User: The target is a YlxR family protein from Solirubrobacterales, and the binder is a nanobody.

Target: MRTCAGCGRRAPRADLHRFARVNGALVPDPAAVLPGRGAWLHESQQCFAAAVSRRGFQRAFRGPVHIPQNIVDSTHTWPRSASTS

Starting nanobody: QVQLQESGGGLVQAGGSLRLSCAASGSDIRYLQVGWYRQAPGKQREFVAISGDGNTYYAGSVKGRFTISRDNAKNTVYLQMNSLEPEDTAVYYCNVLKNFKAYWGQGTQVTVSA

Predicted starting complex, target first:
């Protein structure tokens, strides 16, 4: 179980994407092989936007982090919300 | 969907150099995060170098000796490996991230003899 940096809800690791911080930048880590603290996020545009606006990544890393534009661009292929019905 | 093919591995003496290549197809990698990872026998796969959004990152054990680069016209990623040591012996894997999914090549063997 991990806490989503966007919505703040706990979910199984299998339902979340892992990110690491490398030299101050957010780096996707889908294989969970990068060292250090992880930030975990639902595959959801809403959760990504919340993590940005509410500083969810900064809370997870306990410090500043830069979000590269290529990561931002990649999230518009995600569903709008995390829940499916 | 993204297909990766590594080349350039081989046997080299300690202190030598190799350049690995990773040709990508199925997607333009210009704006994608690319990287190199390696796995020695009996060990877990480890990060070597990552390039994305104009920045590069290196594992501490290779910093100053290895350089990641890319040629967007050829849709190809390179790893220049200098001052090679026996501890660098591993299968080296190219990696591309698209839509937060990891795509891996088959790997190329690098062996560094004393």
């Amino acid at each position: 179980m991990r806490t989503c940096a966007g919505c703040g809800r706990r979910a199984p690791r299998a339902d979340l994407h892992r990110f690491a911080r490398v030299n101050g930048a957010l780096v996707p880590d889908p294989a969970a092989v990068l060292p250090g603290r992880g930030a975990w996020l639902h595959e959801s545009q809403q959760c990504f936007a919340a993590a940005v606006s509410r500083r969810g990544f900064q809370r997870a890393f306990r410090g500043p982090v830069h979000i590269p534009q290529n990561i931002v661009d990649s999230t518009h292929t995600w569903p709008r919300s995390a829940s499916t019905s | 969907q993204v297909q990766l093919q590594e080349s350039g591995g081989g046997l080299v003496q300690a202190g030598g150099s190799l350049r690995l290549s990773c040709a990508a197809s199925g997607s333009d990698i210009r704006y994608l995060q690319v990287g190199w990872y390696r796995q020695a026998p009996g060990k877990q796969r480890e990060f070597v170098a990552i390039s994305g959004d104009g920045n590069t990152y290196y594992a501490g054990s290779v910093k100053g000796r290895f350089t990641i680069s890319r040629d967007n016209a050829k849709n190809t990623v390179y790893l220049q490996m200098n001052s090679l040591e026996p501890e660098d012996t591993a299968v080296y894997y190219c990696n591309v991230l698209k839509n937060f999914k990891a795509y891996w090549g088959q790997g190329t063997q690098v062996t560094v003899s004393a």

What is the site like?

Advisor: It spans strands and loops between target H17 and P35, plus a helical stretch around N70 and the nearby W78. Numbering runs sequentially along each chain, not by an antibody scheme. Structures and outcomes are computed, not measured, with each effect reflecting how a prediction model rates the interface. Each trial is compared with the parent, the best design so far.

User: What happens with L97S and F100W in the binder's CDR3?

Advisor: The pair scores about level with the parent and is not kept. The starting nanobody cannot be placed reliably on the target, whereas this variant sets S97 against target P30 and W100 among target H17, F19, P28, P30 and W78. These contacts bring no clear predicted gain.

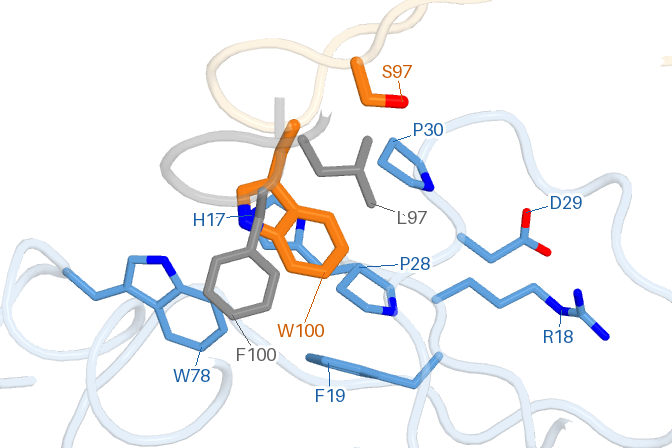
Binder mutations F100W and L97S near target H17, F19, P28, P30 and W78, with old side chains gray, new ones orange and target residues blue. Here and below, any dashes link polar atoms that lie close in one sampled model; the text goes by what most predictions agree on, which may be fewer bonds.

User: And I50T with D53A, in CDR2?

Advisor: Together they are expected to reduce affinity. One makes a hydrophobic position more polar and the other removes a negative charge, but neither design docks convincingly, so contacts cannot explain the loss.

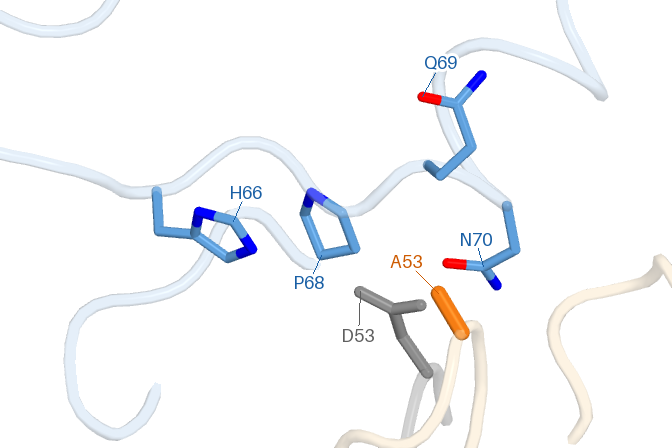
Binder D53A beside target H66, P68, Q69 and N70.

User: What about D53N with F100N?

Advisor: This scores below the parent. Amides replace an acid in CDR2 and an aromatic ring in CDR3. The binding geometry stays uncertain, and neither mutation can be blamed individually.

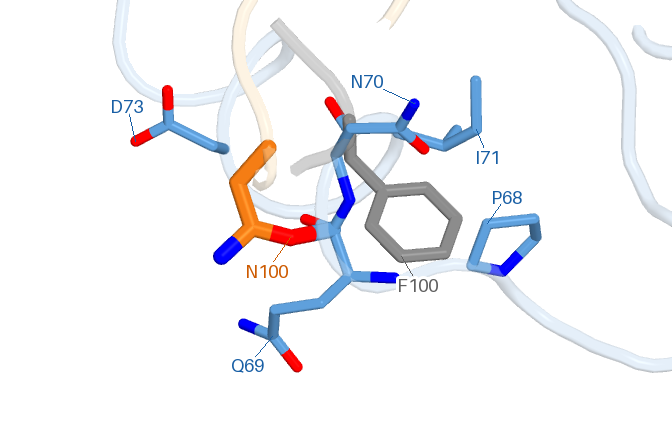
Binder F100N near target P68, N70, I71 and D73, with the old binder laid onto the new pose.

User: How does F100M do alone?

Advisor: Predicted affinity is essentially unchanged, so F100 stays. Methionine keeps a sizeable hydrophobic side chain here, which may be why it is tolerated, though there are no dependable contacts to check.

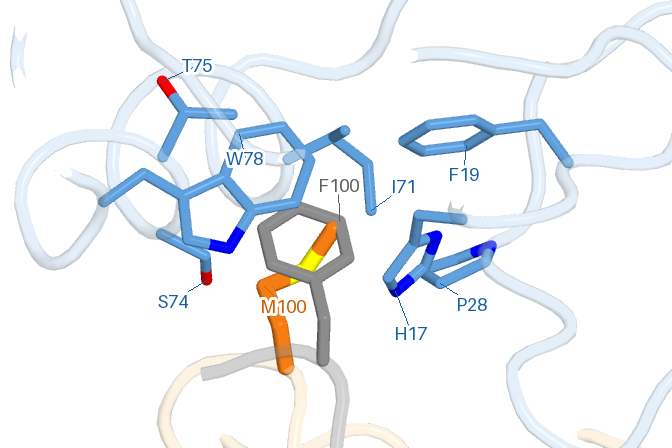
Binder F100M with target H17, F19, P28, S74 and W78.

User: What does Y57R do in CDR2?

Advisor: It is expected to reduce affinity. An aromatic ring gives way to a flexible, positively charged chain, but with both placements uncertain, the structural cause is unclear.

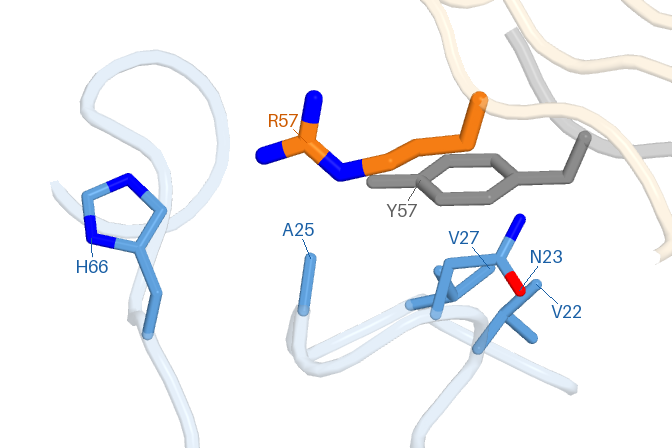
Binder Y57R near target V22, N23, A25 and V27.

User: And L97I, in CDR3?

Advisor: This mutation is expected to enhance affinity, and the variant becomes the parent. The previously unsettled nanobody now takes a defined position, with I97 against target P28 and P30. Isoleucine is the same size as leucine but branches closer to the backbone, a shape that may fit the nonpolar proline rings better.

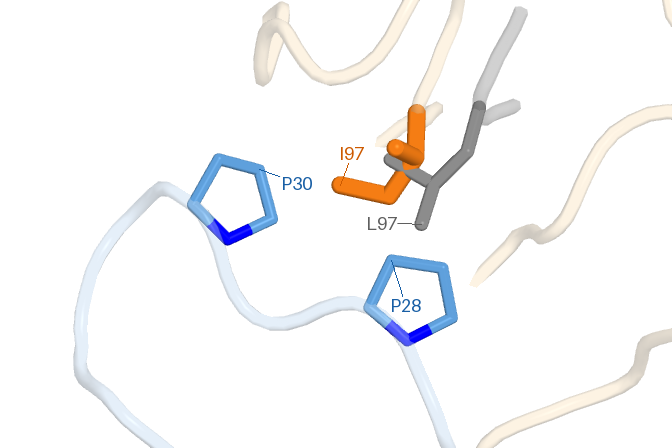
Binder L97I beside target P28 and P30.

User: What about Q33Y, in CDR1?

Advisor: It scores above the parent and is carried forward with I97. Binder Q33 hydrogen bonds to the backbone of target P28, whereas Y33 lies against target V27 and P28. Covering these nonpolar residues with a ring plausibly outweighs losing that bond, as well as a contact between binder F100 and target S74.

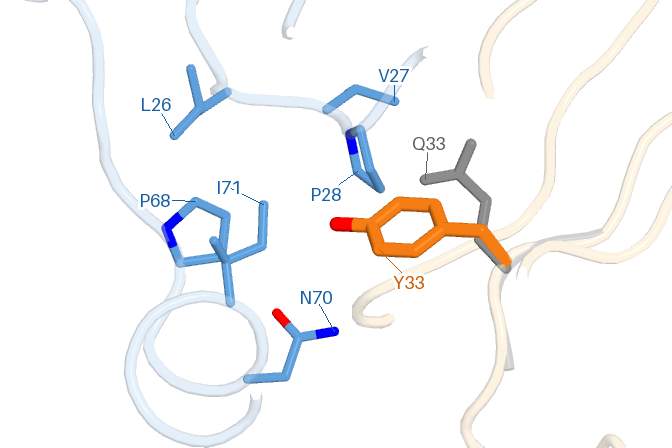
Binder Q33Y with target V27, P28, N70 and I71.

User: How does Y57W fare?

Advisor: It scores far below the parent. Both rings rest against target V22 and N23, and binder F100 even regains target S74, so the contacts do not explain the drop. Tryptophan's bulk or the missing hydroxyl could matter.

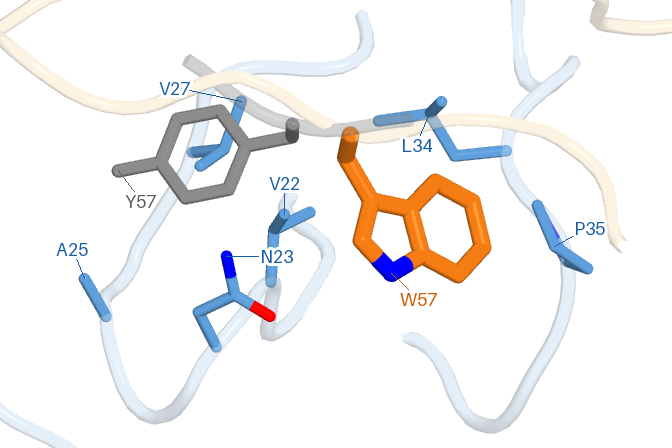
Binder Y57W near target V22, N23, V27 and L34.

User: And I50L?

Advisor: The result is about even, so I50 remains. Isoleucine sits against target L34, while leucine only grazes target V27 and L34. This CDR2 position seems to tolerate some variation in hydrophobic shape.

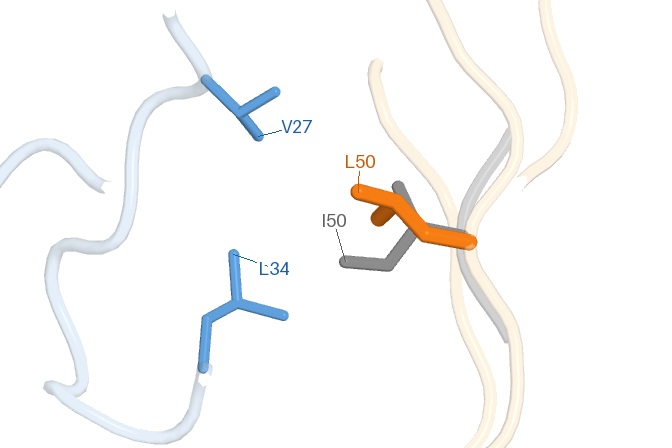
Binder I50L beside target V27 and L34.

User: What comes of D53G with F100I?

Advisor: They are expected to reduce affinity sharply. Glycine loses the contact that binder D53 makes with target P68. I100 keeps phenylalanine's target partners, H17, F19, P28 and W78, and adds a backbone hydrogen bond to H17. Binder N99 and A102 also gain contacts with target T77 and P30, respectively. Extra contacts therefore need not mean a better design. Glycine may loosen CDR2, or isoleucine may replace the ring poorly, but this trial cannot separate the two.

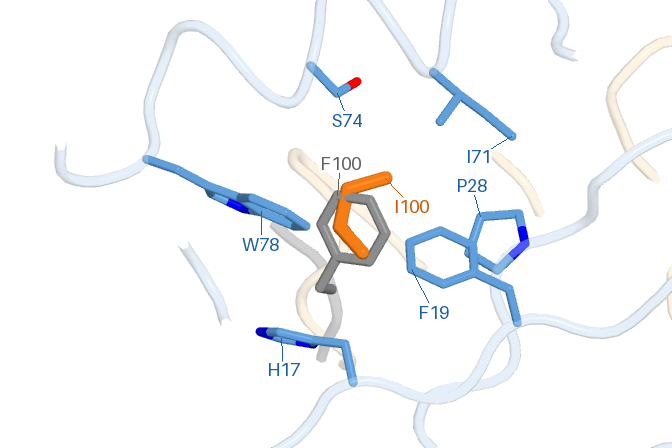
Binder F100I among target H17, F19, P28 and W78.

User: What about Y33L with A102Y?

Advisor: That variant scores far below the parent. In the parent, Y33 covers target V27 and P28, and A102 in CDR3 just brushes target P30 and A31. The variant no longer docks reliably, perhaps from losing a ring at 33, crowding at 102, or both.

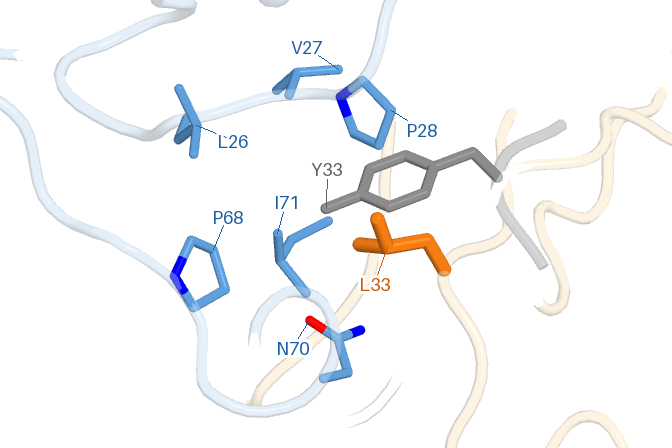
Binder Y33L with target V27, P28, N70 and I71.

User: And I50V with D53Y?

Advisor: This pair is expected to enhance affinity greatly, and both mutations join the parent. The smaller V50 still meets target L34, while position 53 trades target P68 for N70. Elsewhere, binder Y33 gains a hydrogen bond to target N70, and binder N55 settles against target V22 and hydrogen bonds to its backbone, although binder Y57 loses target N23. The pattern suggests that CDR2 reseats more favorably, but neither mutation can take the credit alone.

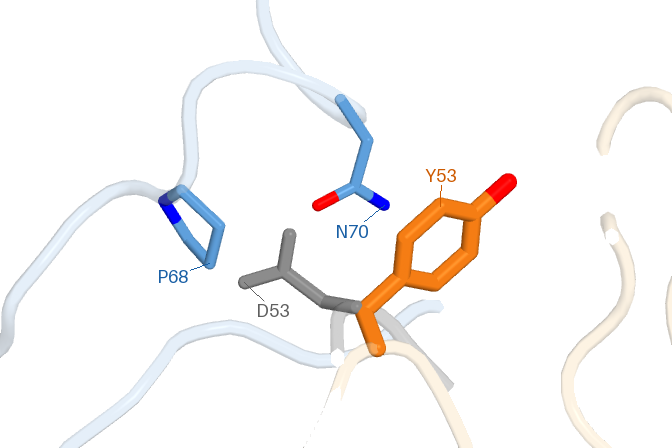
Binder D53Y beside target P68 and N70.

User: How about Y53T with F100V?

Advisor: The combination scores far below the parent. There, Y53 meets target N70, and F100 nestles among target H17, F19, P28, S74 and W78. With two short, branched replacements, the placement becomes uncertain, possibly because they cannot reach what the rings cover.

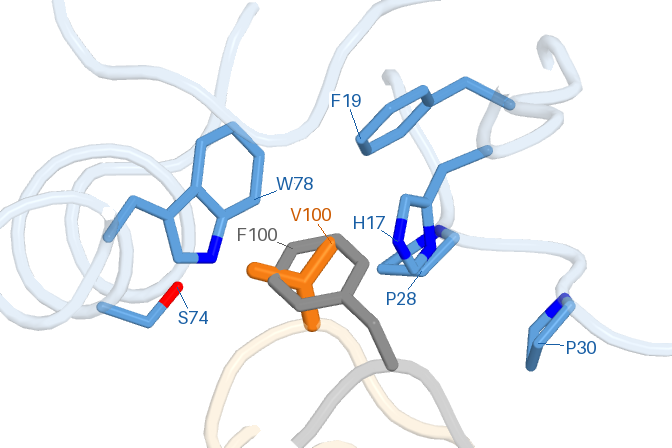
Binder F100V among target H17, F19, P28, S74 and W78.

User: What do F100T and A102W do together?

Advisor: They are expected to reduce affinity substantially. Threonine removes the ring from the target's aromatic cluster, and tryptophan adds bulk where alanine skims target P30 and A31. Either could be why no trustworthy binding arrangement emerges.

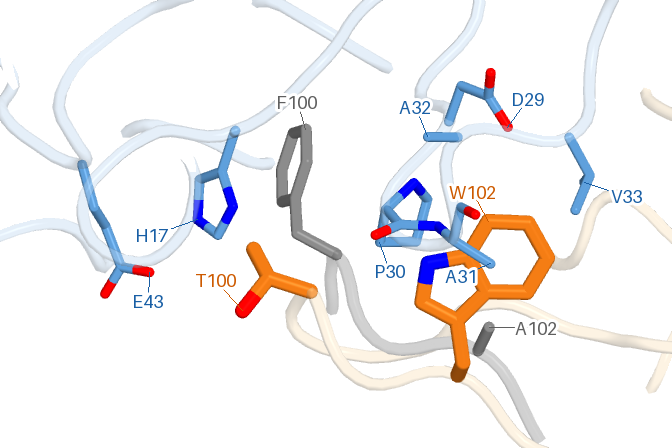
Binder F100T and A102W near target H17, P30, A31 and V33, with the variant laid onto the parent's pose.

User: And T56K, in CDR2?

Advisor: It scores far below the parent. Both residues make a backbone hydrogen bond to target N23, but neighboring binder N55 loses its packing against target V22. Threonine's branching may help shape this loop, or lysine's charge may be unwelcome. So small a contact change explains the loss only partly.

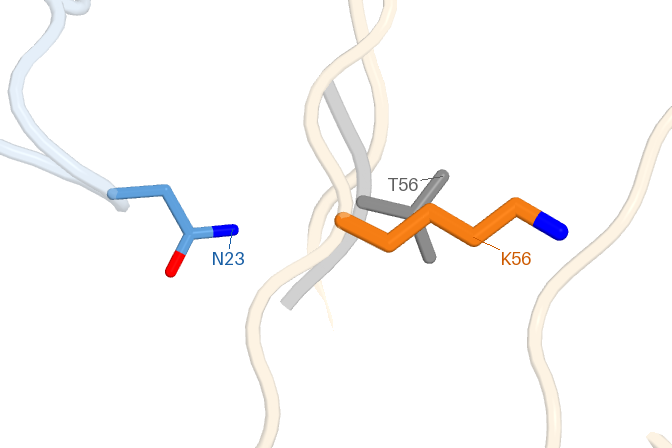
Binder T56K beside target N23.

User: What does A102V do?

Advisor: By itself, it is expected to reduce affinity steeply. Alanine's light contact with target P30 and A31 gives way to an uncertain placement of the whole nanobody. There is probably little room here, which also fits the losses in the pairs containing tyrosine or tryptophan at 102.

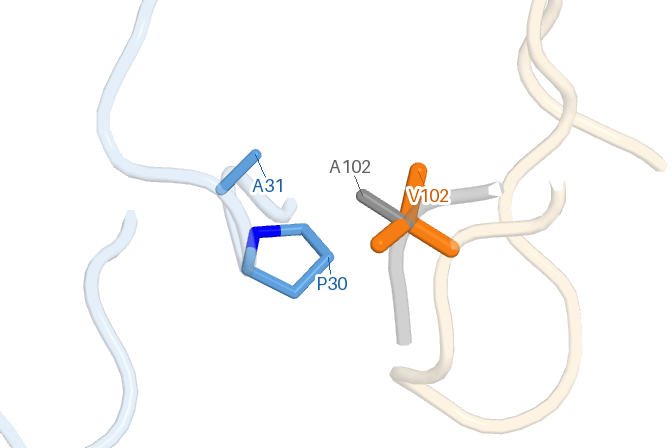
Binder A102V beside target P30 and A31.

User: Which design is best overall?

Advisor: The one carrying Q33Y, I50V, D53Y and L97I. It scores far above the start and has a confidently predicted interface.

Its sequence is: QVQLQESGGGLVQAGGSLRLSCAASGSDIRYLYVGWYRQAPGKQREFVAVSGYGNTYYAGSVKGRFTISRDNAKNTVYLQMNSLEPEDTAVYYCNVIKNFKAYWGQGTQVTVSA

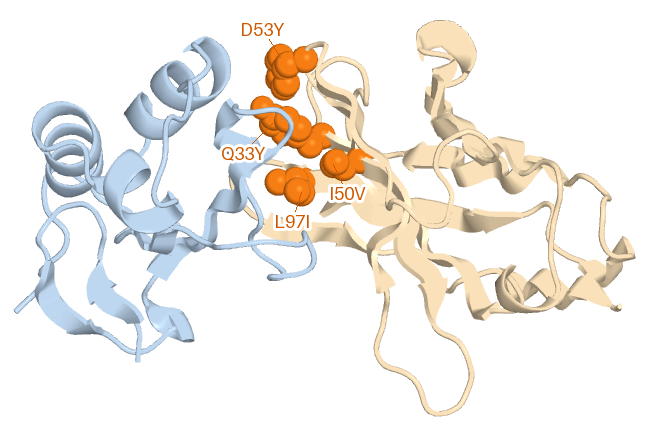
The whole final complex, with the target pale blue, the binder pale orange and side chains that differ from the start as orange spheres.

User: So what does this target want from a binder?

Advisor: The predictions favor well-fitted hydrophobic side chains around target P28. Binder position 97 suits isoleucine, against target P28 and P30. Position 33 suits tyrosine, which covers target V27, P28 and I71 and hydrogen bonds to N70. Single mutations support both choices. Binder F100 fills the patch around target H17, F19 and W78, where a large hydrophobic residue seems preferable, although every loss at 100 involves a second mutation.

In CDR2, they favor V50 and Y53 as a pair, against target L34 and N70, with binder N55, T56 and Y57 retained to supply hydrogen bonds and packing at target V22 and N23. The framework aromatics Y37, F47 and W104, untested by mutation, cover target A31, V33, L34 and P35.

The predictions argue against enlarging binder A102, putting lysine at 56, or replacing Y57 with arginine or tryptophan. More tentatively, they disfavor trading the rings at 33, 53 and 100 for short or branched side chains.